# Minibinder mutations at a TOBE domain interface

The starting design is a 70-residue minibinder that rests its first and third helices against a TOBE domain protein from Kingella.

Target: MKSSARNQFAGTIRHIEEWPHLWRIEVECGMRTVYAHISSASAAALRPFVGQTAVVMVKAPSVIVVTDPLPFRLSAENQMTCTVRKVEKGAVNNVVALEDEYGHSLAAAITLHSSEYLDLHEGQEVLAMFNADQTTLAVL

Starting binder: SRALIIRIFMDLLQELMDRIEEEGIGEEGVEELVKEVMKELEKEYGEAGPAISEEMLVPVMKSFIKNFLN

Modelled complex:
Amino acid sequence: MKSSARNQFAGTIRHIEEWPHLWRIEVECGMRTVYAHISSASAAALRPFVGQTAVVMVKAPSVIVVTDPLPFRLSAENQMTCTVRKVEKGAVNNVVALEDEYGHSLAAAITLHSSEYLDLHEGQEVLAMFNADQTTLAVL
Amino acid sequence: SRALIIRIFMDLLQELMDRIEEEGIGEEGVEELVKEVMKELEKEYGEAGPAISEEMLVPVMKSFIKNFLN
């Protein structure tokens, strides 16, 4: 199933905010910052530091596509204005290939019903978003 | 080069995620999988070994399994 498609954002850790049970990591990926949350246990194992190369990963089903977002304020920390490049149809889910304004590719996996409801088509401008707690951080 | 090392790292991450899904590997199988895939990549790339830590990959892939199943 294409729902296992995964997005990877490679960059440099620019900021680490330590909370009692959670570390908030900011990774600069070209012109865009991507946010990840890791547990204190993961922080102890990974020992992330500012300047370190890192990859933020998020699965395609965790990426939410929003059409016409403008009157709404949305709480997801990762928000990207994107253009729909392809809507790849499957039996149950569609994989929506997206490209953000800086050339980064990402994929969202949504149901066929949702794709039809949103009337997604190639060339359409949409907002892609995902929560930092739905990411996995790898460090190099 | 740094760009090559990053590309190899991202390819490694993708291979691990693919193997976990395709083979149904749980958290208990991650250490063995990481060793196997790292050995395969070392044979192919050689230079990536010093830059990529098996010890750090294991907790990452266990976290991936947890997030994938949610």

Residues are the binder's unless marked as the target's. Helix 1 lays F9, M10 and L13 across strands bearing target V55, M57 and A138, while E21 forms a salt bridge with target R6. Helix 3 contributes V60 and F64.

All complexes here are modeled, and their binding outcomes are predicted, not measured. Each round mutates the reference, the best design so far.

## The strand surface and its rim

Round 1: What do M10->V, M56->T and N70->D do?

Result: Predicted affinity falls sharply. V10 keeps target Q8 but loses target A10 and V55, and the pose shifts. Valine may lack the reach, though the other mutations could contribute.

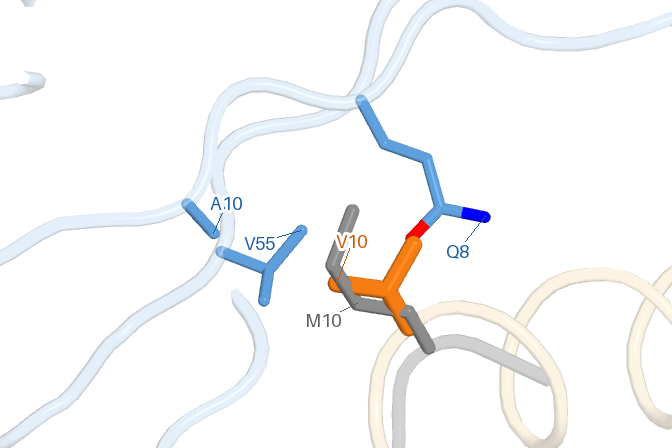
M10->V beside target Q8, A10 and V55, with the old side chain gray, the new orange and target residues blue. Here and below, any dashes link polar atoms that lie close in one sampled model; the text goes by what most predictions agree on, which may be fewer bonds.

Round 2: How do F9->M, E21->M and F68->Y fare?

Result: The variant greatly underperforms in silico and cannot be placed reliably. It gives up both the ring against target V55, A138, V139 and L140 and the charge paired with target R6; either could matter.

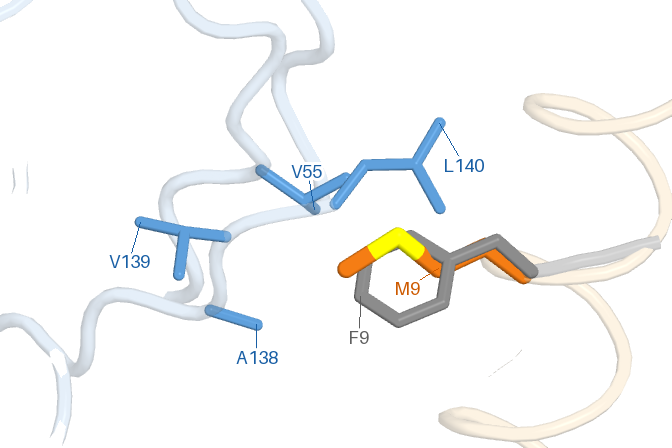
F9->M with target V55, A138, V139 and L140.

Round 3: What follows from Q14->E, K66->R and F68->H?

Result: Predicted affinity rises, and this becomes the reference. E14 forms a salt bridge with target R6. Where F68 had no stable partner, H68 meets target Q134 and hydrogen-bonds to target T136 and the backbone of target T135. Both polar pairings plausibly help; R66 only grazes target S42.

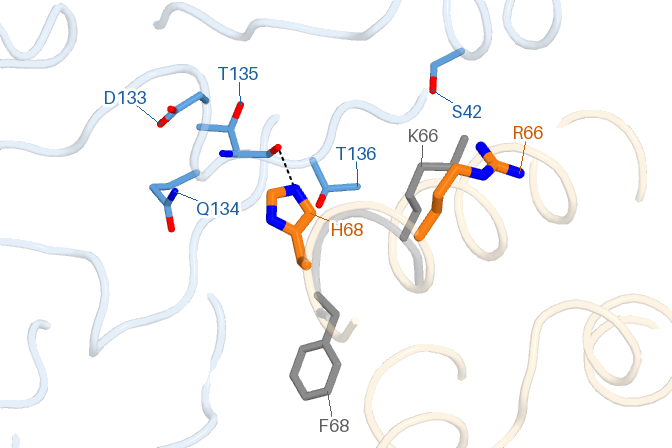
F68->H and K66->R near target S42 and D133 through T136, with the old binder overlaid on the new pose.

## The hydrophobic face of helix 1

Round 4: What about F9->S, M17->Q and F64->I?

Result: Predicted affinity drops steeply, with no dependable pose. Polar replacements probably suit neither F9's nonpolar patch nor M17's place against target M57.

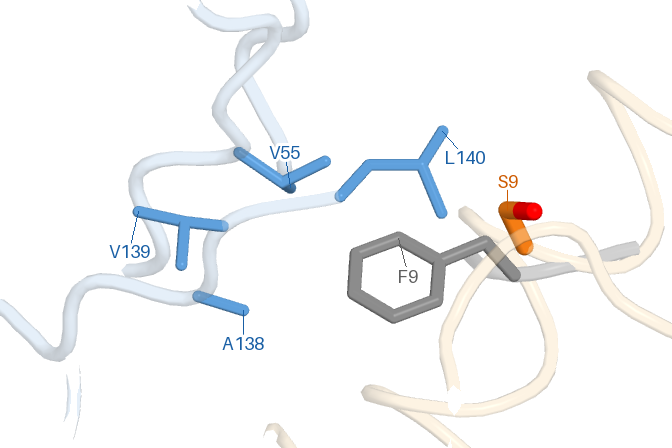
F9->S overlaid on the reference pose, with target V55, A138, V139 and L140.

Round 5: How do F9->G and L13->E compare?

Result: They underperform badly in silico, leaving the pose uncertain. Glycine removes the ring, and glutamate would likely bury a charge against target V55, M57 and A138.

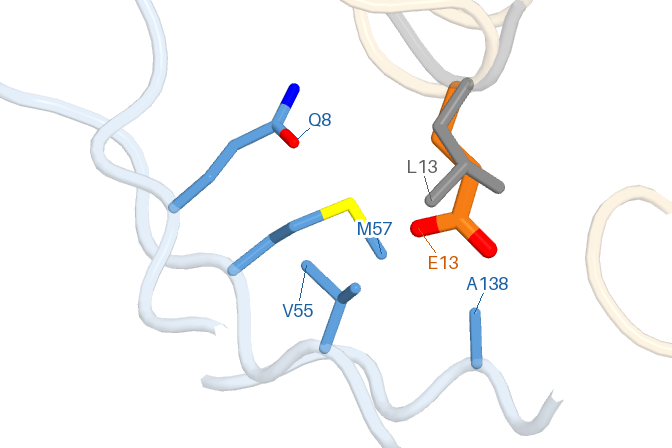
L13->E overlaid on the reference pose, with target Q8, V55, M57 and A138.

Round 6: What happens with M10->T and H68->Y?

Result: A large fall in predicted affinity follows. T10 hydrogen-bonds to target Q8 but loses target A10, while F9 and L13 leave target V55. Y68 loses histidine's hydrogen bonds, so both helices may share the cost.

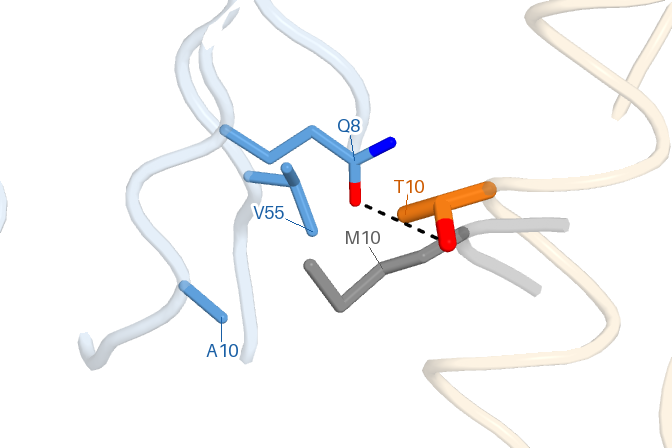
M10->T with target Q8, A10 and V55.

Round 7: Where do R2->E and L13->I lead?

Result: The pair underperforms in silico. E2 preserves the hydrogen bond to target T53, but I13 retains only target M57, losing target V55 and A138. Branching near the backbone may fit poorly here.

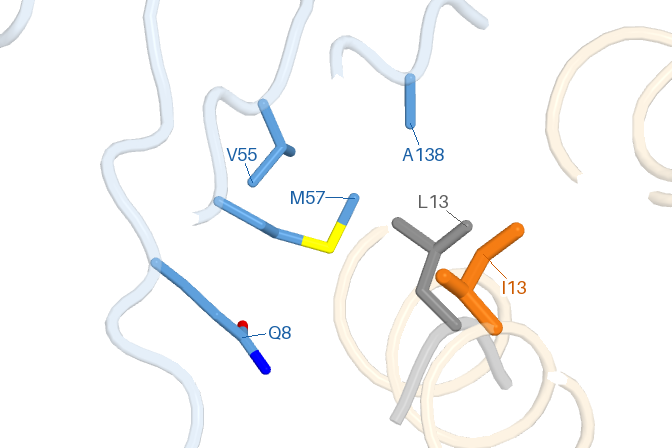
L13->I with target Q8, V55, M57 and A138.

## Around the target's C-terminus

Round 8: What do R2->M and M56->I change?

Result: Predicted affinity holds level, and the reference stays. I56 contacts target L140 as methionine did. M2 loses the bond to target T53, which may be dispensable or offset by new helix 3 contacts.

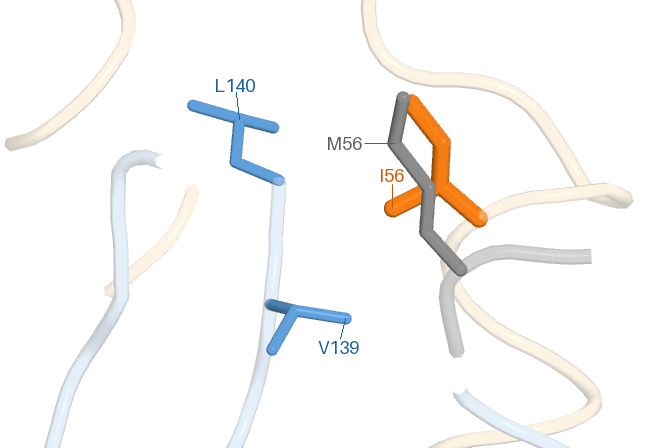
M56->I with target V139 and L140.

Round 9: How do I5->A, V60->L and H68->R perform?

Result: In silico they underperform by a wide margin. Leucine might crowd target A138, and arginine might miss histidine's bonds, but without a trustworthy pose the cause is unresolved.

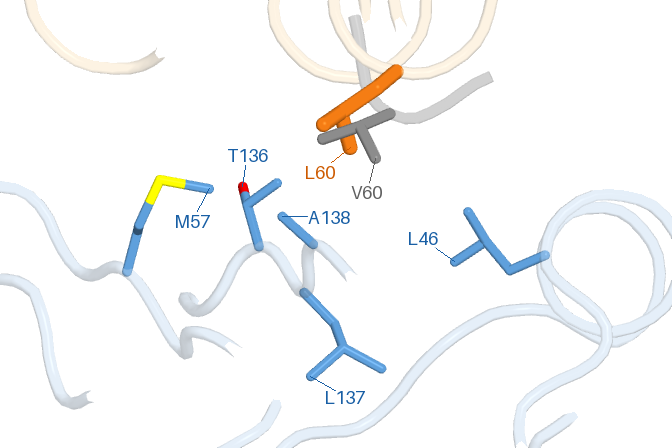
V60->L with target L46, M57 and T136 through A138.

Round 10: What comes of I6->V and D18->Y?

Result: Predicted affinity falls. The shorter V6 only brushes target T53, where isoleucine packed. Y18 loses aspartate's salt bridge to target R6, and E14's bridge goes too. Looser packing and lost charge pairing could both contribute.

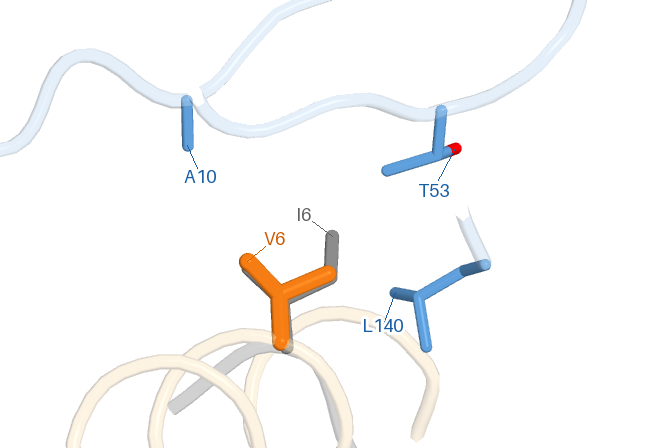
I6->V with target A10, T53 and L140.

Round 11: And L13->M, V60->I and H68->L?

Result: The variant strongly underperforms in silico. I60 adds target L46, but M13 loses target V55, and L68, whose side chain cannot hydrogen-bond, disengages. The losses apparently outweigh the added packing.

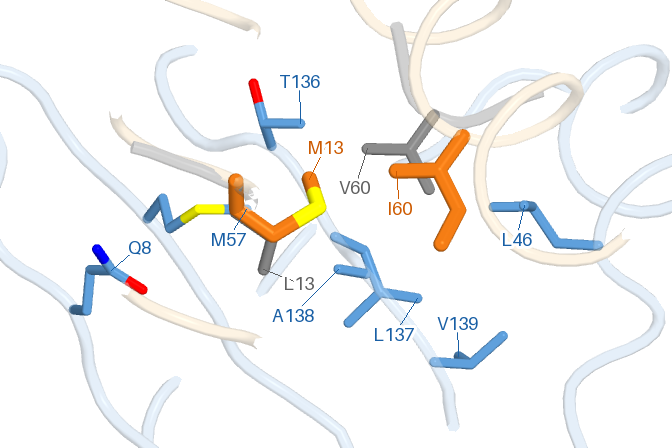
V60->I and L13->M amid target residues including L46, M57 and A138.

## The target's helix and the polar edges

Round 12: What is the effect of P59->A and N67->D?

Result: This design outperforms the reference in silico and replaces it. N67 only skimmed target S42; D67 hydrogen-bonds to target S39 and S42, including the former's backbone. A carboxylate suits such donors near a helix's start, and removing proline may also steady binder helix 3.

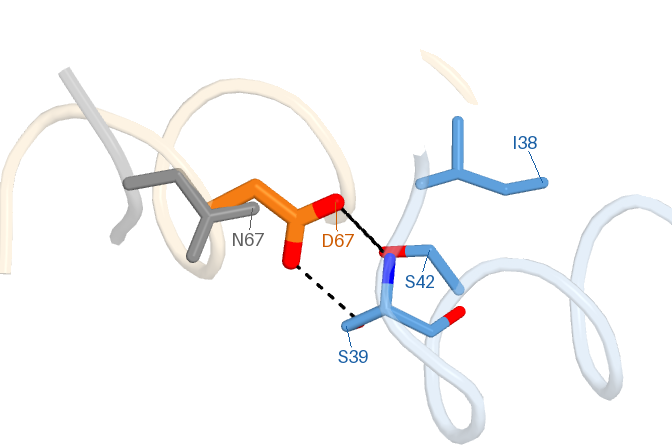
N67->D with target I38, S39 and S42.

Round 13: How do M56->R, S63->T and D67->E fare?

Result: Predicted affinity is about unchanged, so none is kept. E67 bonds to target S42 but loses target S39, and T63 trades its bond to target S42 for packing. R56's new hydrogen bond to the backbone of target L140 may compensate.

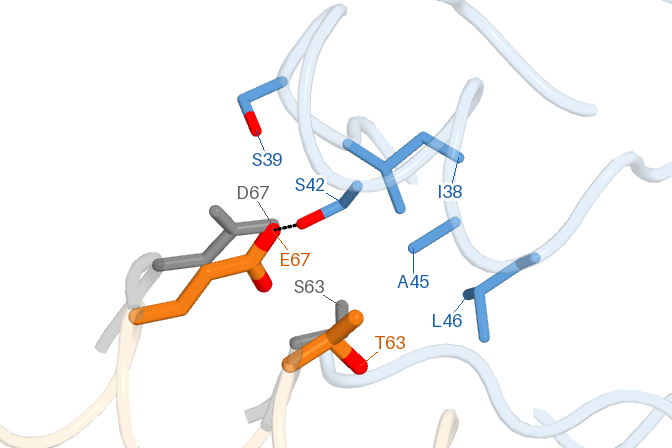
D67->E and S63->T with target I38, S39, S42, A45 and L46.

Round 14: What do M10->N, E15->Q and R66->Y bring?

Result: Together they underperform in silico. N10 gains a hydrogen bond to target Q8 but leaves target A10 and V55, again suggesting a need for nonpolar reach. Y66 loses arginine's bond to target S42, while position 15 remains unengaged.

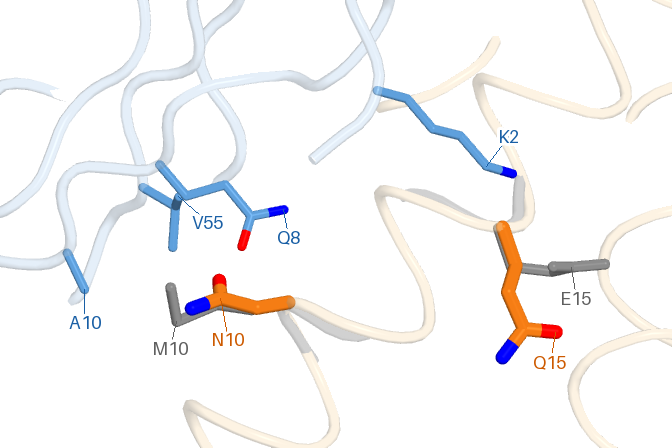
M10->N and E15->Q with target K2, Q8, A10 and V55.

Round 15: What about A59->Y and H68->T?

Result: Predicted affinity declines. Y59 engages target S42 and A45, where alanine made little contact, but T68 loses target Q134 through T136 and the binder shifts. Threonine is polar but probably too short.

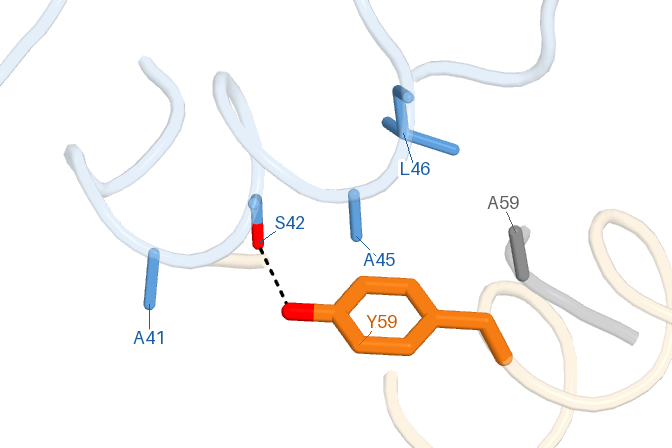
A59->Y with target A41, S42, A45 and L46.

Round 16: How do D18->E and E22->D compare?

Result: They roughly match the reference in silico and are not carried forward. Position 18 switches its salt bridge from target R6 to target K2, perhaps an even trade. Position 22 still has no lasting partner.

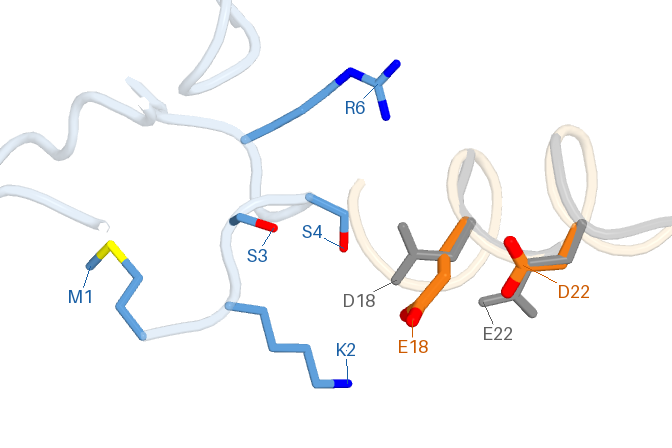
D18->E and E22->D with target M1 through S4 and R6.

Round 17: What happens with A59->I, R66->Y and D67->N?

Result: Predicted affinity falls. I59 rests more fully against target A45 and L46, but Y66 and N67 both disengage. Losing their predecessors' hydrogen bonds around target S42 is a plausible cost.

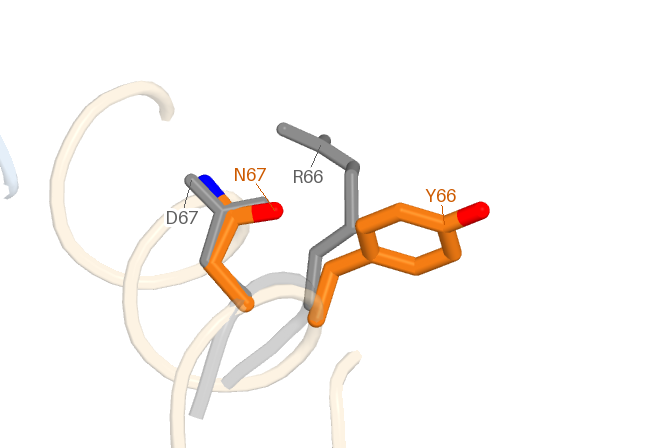
D67->N and R66->Y, with the old binder overlaid on the new pose and no target residue near enough to draw.

## The whole interface

The best design comes from round 12 and far outperforms the start in silico, with a confidently modeled interface. It carries Q14->E, P59->A, K66->R, N67->D and F68->H.

Final binder: SRALIIRIFMDLLEELMDRIEEEGIGEEGVEELVKEVMKELEKEYGEAGPAISEEMLVAVMKSFIRDHLN

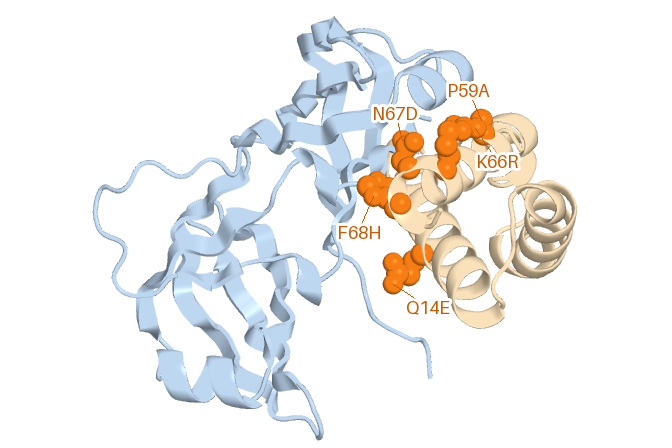
The final complex, target pale blue and binder pale orange, with side chains that differ from the start as orange spheres.

The predictions favor a hydrophobic center on helix 1: aromatic F9, long M10 and M17, and leucine at 13, covering target V55, M57 and A138. Beside it, they favor acids at 14, 18 and 21 facing target R6.

On helix 3, they favor compact nonpolar V60, histidine at 68 for target T135 and T136, and arginine at 66 with an acid at 67 near target S42. Positions 2 and 56 appear more tolerant.

They argue against small or polar residues in the center, and against trading rim hydrogen bonds for extra packing. Because every round combines mutations, each position's preference remains an inference.